Student: How does a nanobody grip a site that mixes aromatic rings and leucines with charged side chains and exposed backbone? The target is AlpA, a putative DNA-binding transcriptional regulator from Hyphomicrobiales.

Target sequence: MNYHPELPASGFVTPQWVKRRYSISNSTMYSWLAQDYLPKTYRVGPRAVRFRVEDIREFEAKLLSAGKEG

Starting nanobody, numbered sequentially: QVQLQQSGGGLVQAGGSLRLSCAASGRTDSINIVGWFRQAPGKEREFVGGILLFDTSATYADSVRGRFTISRDDAKATVYLQMNSLKPEDTAVYYCATVEGLVRLGKEEEYDIWGQGTQVTVSS

This is the structural model for those sequences.
């Protein structure tokens, strides 16, 4: 079983993808969303939200920075 | 709770190599990053490099880029720092660190789980 699915080249990913990518529970994911630790979601239906791949890519790229210089 | 146990330090001649280990125990499924830091005598602690555990992405401080490599063994919940072409200025106590959450790898102040430290001494 792959607990760390790959990031697609474009499009959207589901909340399930995010939970599997970062190995977090549903409650942790929504806590991180409330604290702006994760990119915002886009509503695509009555109970359906998605994350934009471009936003996930930008978010992960920021994690890879050496941090603030000074 | 997550705990980090370090091993693998020691004395080595300039130009030599060492591999440091950082073994995680406890709630290891709750961590996503590992950062490596070092503190030389009389100096402030500095970022060495870090890795995102959900893929193979890593970043390094300029002073070690091309000489140090971070890798992982998910089955052992262990992260390694391979240090090649060591120089006397690499002499320091090395620390691995992590956090519950997702922070920028070099943002030292946001790490709250630290290994005990491993002395690396590089002789000329």
């Amino acid at each position: 079983m792959n607990y760390h699915p790959e990031l697609p080249a474009s499009g959207f990913v589901t909340p399930q993808w995010v939970k599997r990518r970062y190995s977090i529970s549903n409650s942790t994911m929504y806590s991180w969303l409330a604290q702006d630790y994760l990119p915002k979601t886009y509503r695509v239906g009555p109970r359906a939200v998605r994350f934009r791949v471009e936003d996930i890519r930008e978010f992960e790229a920021k994690l890879l920075s050496a941090g603030k210089e000074g | 709770q997550v705990q980090l146990q370090q091993s693998g330090g020691g004395l080595v001649q300039a130009g030599g190599s060492l591999r440091l280990s950082c073994a995680a125990s406890g709630r290891t499924d709750s961590i996503n990053i590992v950062g490596w830091f070092r503190q030389a005598p009389g100096k402030e602690r500095e970022f060495v490099g870090g890795i995102l555990l959900f893929d193979t992405s890593a970043t390094y401080a300029d002073s070690v880029r091309g000489r140090f490599t971070i890798s992982r063994d998910d089955a052992k919940a262990t992260v390694y720092l391979q240090m090649n072409s060591l120089k006397p200025e690499d002499t320091a106590v090395y620390y691995c660190a992590t956090v519950e959450g997702l922070v920028r790898l070099g943002k030292e102040e946001e790490y709250d789980i630290w290994g005990q430290g491993t002395q690396v001494t590089v002789s000329s």

Tutor: It has to cover greasy surfaces without stranding polar groups away from water. Every structure and binding verdict here comes from computation, not experiment. Each design is compared with the parent sequence, the best so far, and all replacements are in the binder.

Student: Does D29→G + D55→W weaken binding?

Tutor: Yes, it is predicted to. In CDR1, D29 only grazes target S23, while in CDR2, D55 forms a salt bridge with target R21. Tryptophan cannot keep that bridge, but the variant has no reliable modelled pose, so the cause is uncertain.

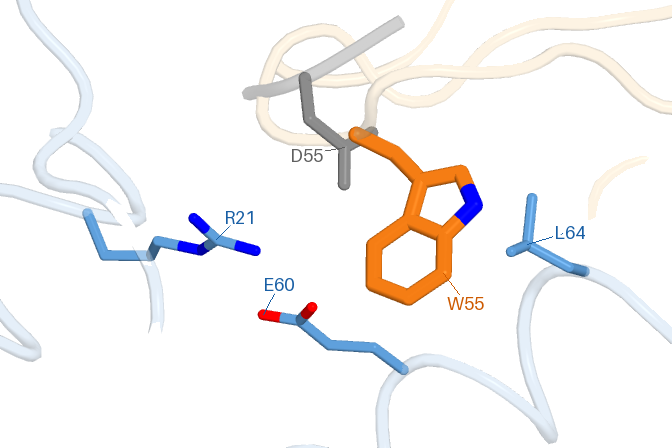
D55→W near target R21, E60 and L64, with the old side chain gray, the new one orange and target residues blue. The close-ups each come from a single predicted structure, whose polar contacts are dashed; some don't hold up in repeat predictions, and the text doesn't count them.

Student: Is binding better after G106→L, or not?

Tutor: It's predicted to be worse. This CDR3 glycine skims target S65, A66 and G67. Leucine presses against the latter two, but binder T59 loses its hydrogen bond to target L64's backbone, and binder F47 and R104 lose contacts. The bulk may unseat the rest of the interface.

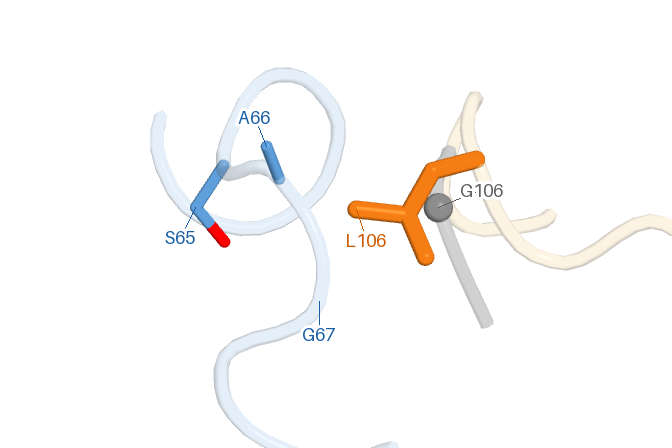
G106→L beside target S65, A66 and G67.

Student: How does L52→I alter the interaction?

Tutor: The predicted interaction is diminished. L52, in CDR2, rests against target L63 and L64, and isoleucine yields no dependable pose. Both are hydrophobic, so shape probably matters here.

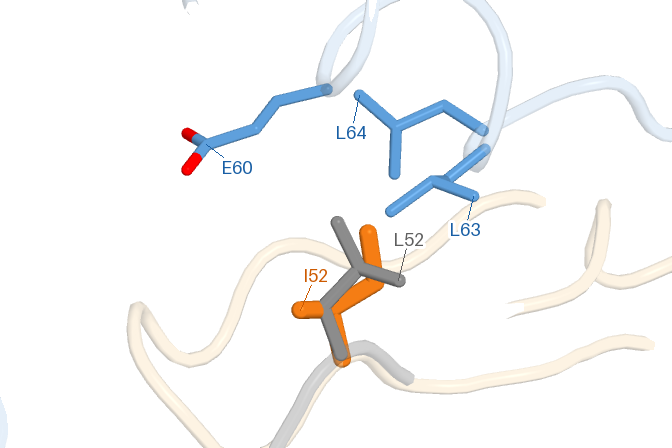
L52→I near target E60, L63 and L64.

Student: Where does D29→E land relative to the parent sequence?

Tutor: About level in the predictions, so it is not kept. Either acid merely brushes target S23, suggesting that little depends on its length.

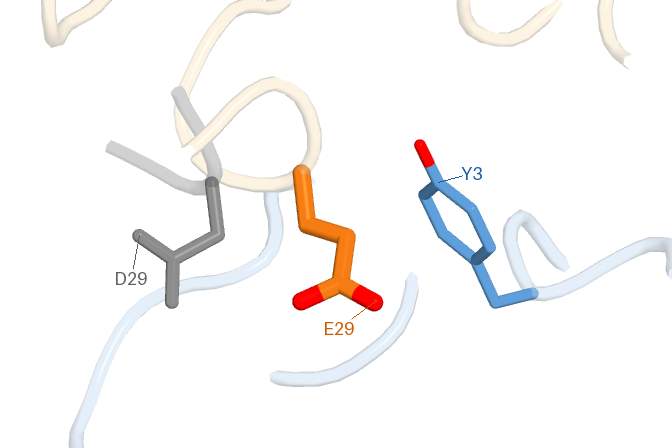
D29→E with target Y3.

Student: What should G101→S do to target engagement?

Tutor: Probably nothing, and the parent stays. This CDR3 glycine grazes target W32. Serine also reaches target Y37, but seems too small to cover either ring.

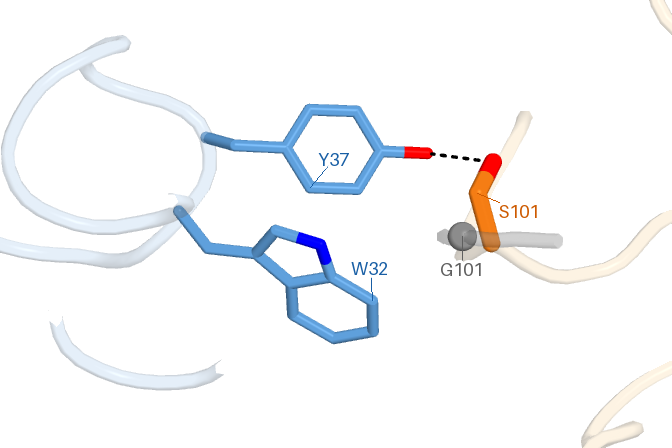
G101→S beside target W32 and Y37.

Student: Weaker or stronger with N32→W + L105→I?

Tutor: Much weaker, as modelled, with no trustworthy pose. In the parent, binder N32 lies against target Y22 and hydrogen-bonds to its backbone. Binder L105 touches target L64 and makes a backbone-to-backbone bond with target L63. Either a bulky ring or branching near the backbone could disturb those bonds.

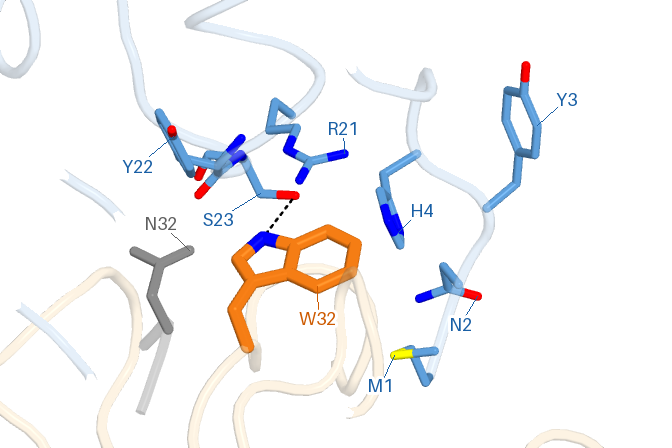
N32→W near target H4, R21, Y22 and S23.

Student: Does A58→T + E100→D weaken binding?

Tutor: No, predicted binding strengthens, and this becomes the parent sequence. T58, in CDR2, grazes target L64 just as alanine does. In CDR3, E100 has no steady contact, whereas D100 skims target W32 and Y37. Binder R104 also gains contact with target S65. These small shifts don't clearly explain the gain.

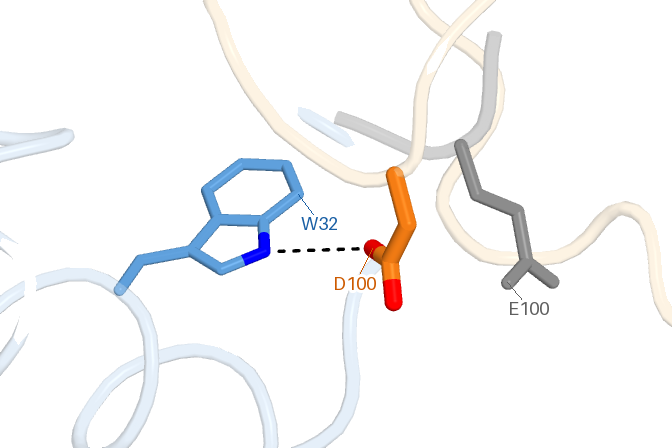
E100→D near target W32.

Student: Is binding better after N32→R + D55→E?

Tutor: No, the prediction is worse. Binder R32 hydrogen-bonds to the backbone of target Y22 and S23, but gives up asparagine's snug fit against Y22. E55 forms the salt bridge to target R21 that D55 lacks in this parent, while still lying near the like-charged target E60. Added polar bonds apparently don't guarantee a better fit.

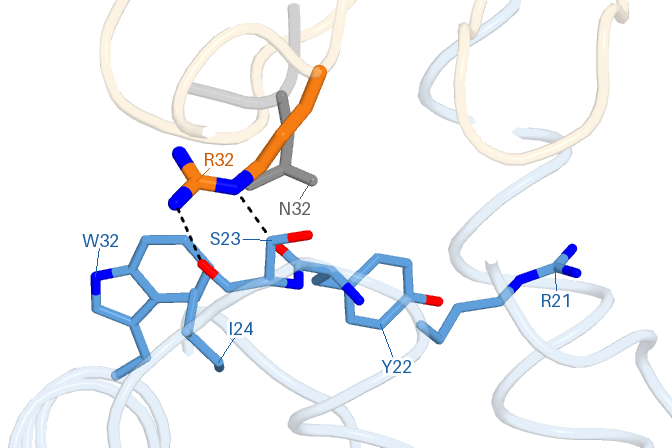
N32→R among target R21, Y22, S23, I24 and W32.

Student: How does L52→K + L102→S alter the interaction?

Tutor: It is greatly diminished in the prediction, and no credible pose emerges. In CDR3, L102 nestles among target Y22, W32, F59 and L63, where serine would leave space unfilled. Lysine would bring charge to the target leucines that L52 covers. Both are plausible causes.

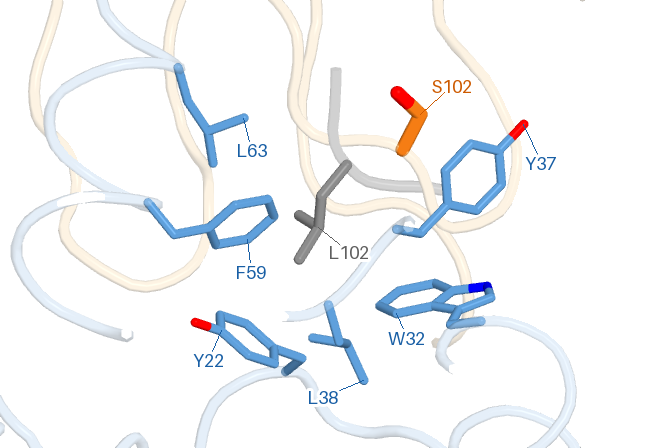
L102→S overlaid on the parent's pose, among target Y22, W32, F59 and L63.

Student: Where does S30→G + G106→A land?

Tutor: Above the parent in predicted binding, so both carry forward. In CDR1, S30 leans on target W32, whereas G30 makes a backbone-to-backbone hydrogen bond with target S23, perhaps helped by glycine's flexibility. A106 trades glycine's bond to target S65's backbone for contact with A66, which binder F47 releases. Binder V103 also settles against target Y37. The credit can't be divided.

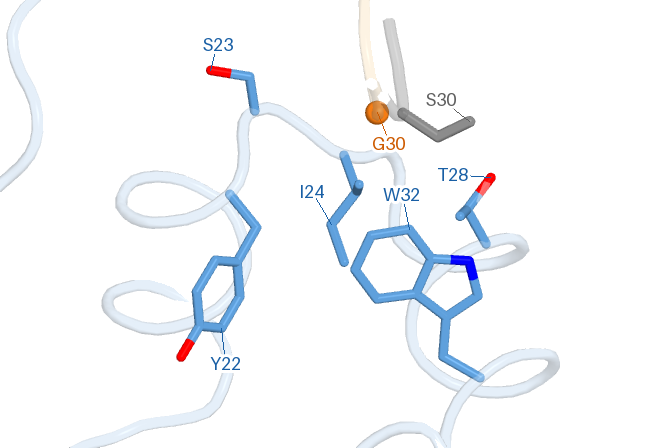
S30→G near target Y22, S23 and W32.

Student: What do you expect from F54→L + R104→F?

Tutor: Probably far weaker engagement. In CDR2, F54 fits against target H4, R21, Y22 and E60, while CDR3's R104 meets target G70. Leucine may cover less than the flat ring does, but without a reliable pose neither replacement can be singled out.

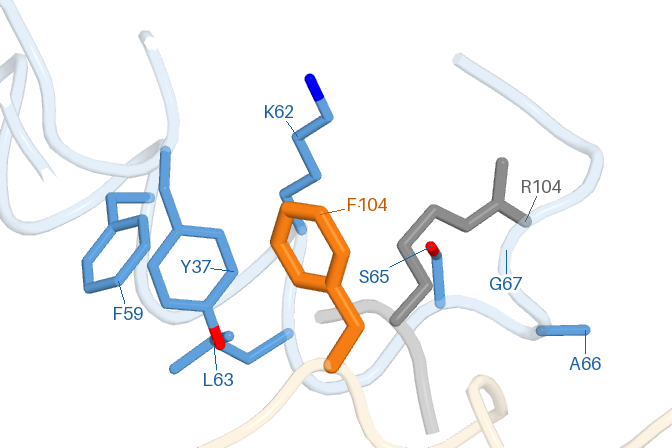
R104→F near target Y37, F59, K62 and L63.

Student: Weaker or stronger with F54→R + G101→Y?

Tutor: Far weaker in the prediction, again with no convincing pose. Arginine would put positive charge beside target R21, where F54's ring sits, and tyrosine might crowd target W32 and Y37, which glycine only skims.

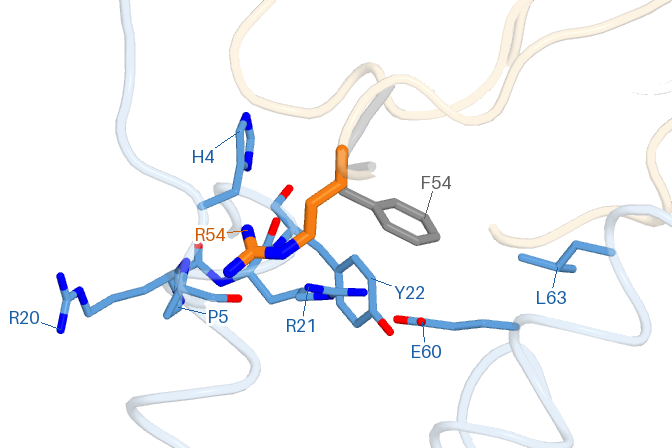
F54→R overlaid on the parent's pose, near target H4, R21, Y22 and E60.

Student: Does V103→A + K107→R weaken binding?

Tutor: Yes, according to the prediction. In CDR3, alanine only grazes the target Y37 ring that valine rests on, and R107 loses lysine's faint contact with target K68. Binder L102 gains contacts with target Y37, and binder D55 bridges to target R21, but apparently these don't compensate.

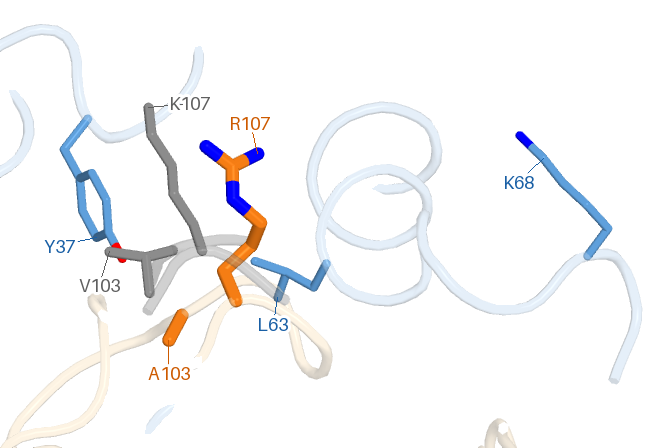
V103→A + K107→R with target Y37, L63 and K68.

Student: Is binding better after G101→R, or not?

Tutor: Better, as computed, making this the parent sequence. Arginine lies against target W32 and Y37, which glycine hardly reaches. Its long chain and flat, positive tip suit aromatic rings, a likely reason for the gain. Binder D55 also regains its bridge to target R21, though binder V103 and L105 slip off target Y37 and L64, respectively.

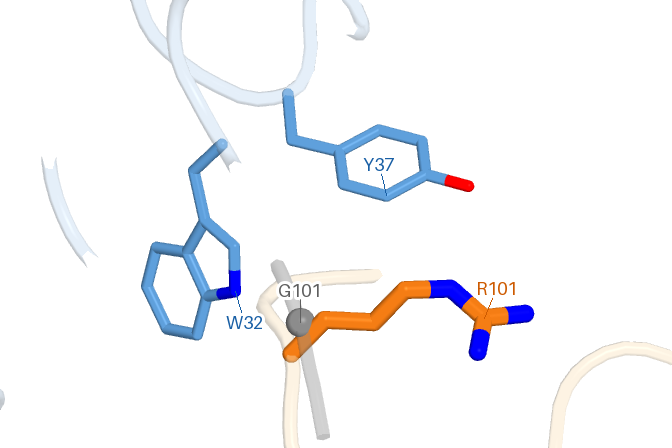
G101→R beside target W32 and Y37.

Student: How does S57→L + R101→L alter the interaction?

Tutor: The modelled interaction is greatly diminished. Leucine 57, in CDR2, still meets target L64, and leucine 101 still meets target W32 and Y37. However, the pose shifts and binder T59 loses its bond to target L64's backbone. Either added bulk at 57 or lost charge at 101 could be responsible.

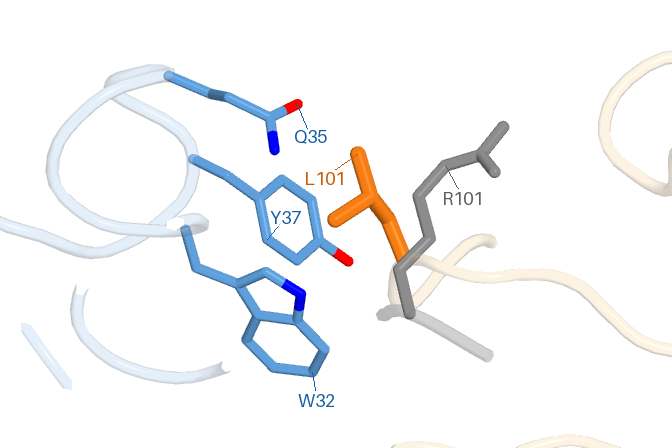
R101→L near target W32, Q35 and Y37.

Student: Where does L52→Y + L102→F land?

Tutor: Far below the parent in predicted binding. Binder F102 meets the same target residues as leucine, while Y52 swaps hydrophobic contact with target L63 for a bond to its backbone. Binder D29 gains hydrogen bonds to target S25 and T28, but CDR2 loses contacts with target H4, R21 and L64. The larger rings may pry that loop away.

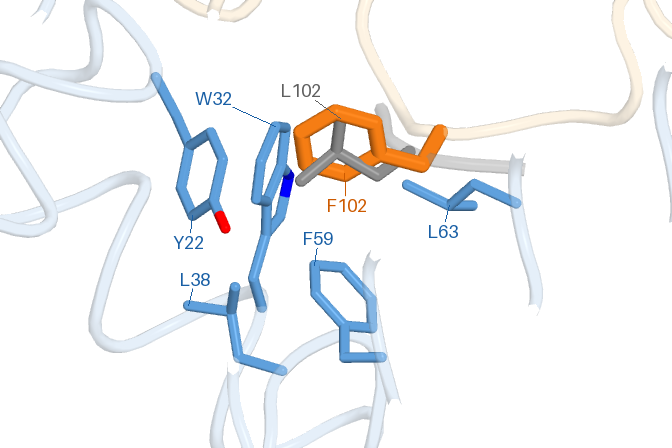
L102→F among target Y22, W32, F59 and L63.

Student: What should D100→E do to engagement?

Tutor: Probably nothing, so D100 stays. Both acids only brush target W32. This reversal hints that the earlier paired gain owes something to binder T58, although the surrounding sequence now differs.

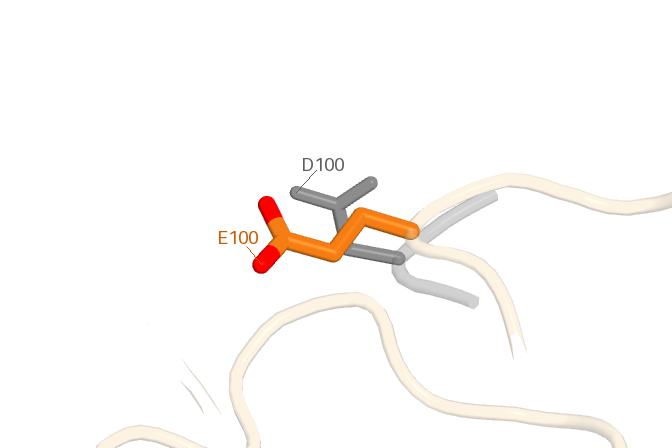
D100→E, with no target residue close enough to be drawn.

Student: Which design is best overall?

Tutor: The one carrying S30→G + A58→T + E100→D + G101→R + G106→A. It is predicted to bind far better than the start, with a confidently modelled interface.

Its sequence: QVQLQQSGGGLVQAGGSLRLSCAASGRTDGINIVGWFRQAPGKEREFVGGILLFDTSTTYADSVRGRFTISRDDAKATVYLQMNSLKPEDTAVYYCATVDRLVRLAKEEEYDIWGQGTQVTVSS

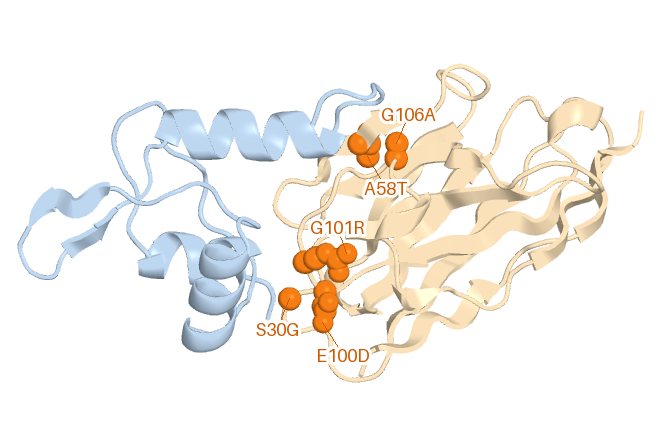
The final complex, with the target pale blue, the binder pale orange and side chains that differ from the start as orange spheres.

Student: So what does this target want from a binder?

Tutor: The predictions favor a closely fitted hydrophobic center: binder L52 against target L63 and L64, binder L102 among target Y22, W32, F59 and L63, and binder F54 beside target H4, R21 and Y22. Around it, they favor arginine at binder 101 against target W32 and Y37, and aspartate at binder 55 facing target R21. Binder G30, N32, T59 and L105 hydrogen-bond to the target's backbone at S23, Y22, L64 and L63, respectively.

They argue against leucine at binder 106, where small residues fit, and even isoleucine at 52. Shrinking, enlarging or charging the central hydrophobic side chains also looks risky, though that evidence comes from paired replacements. At binder 29 and 100, either acid serves about equally.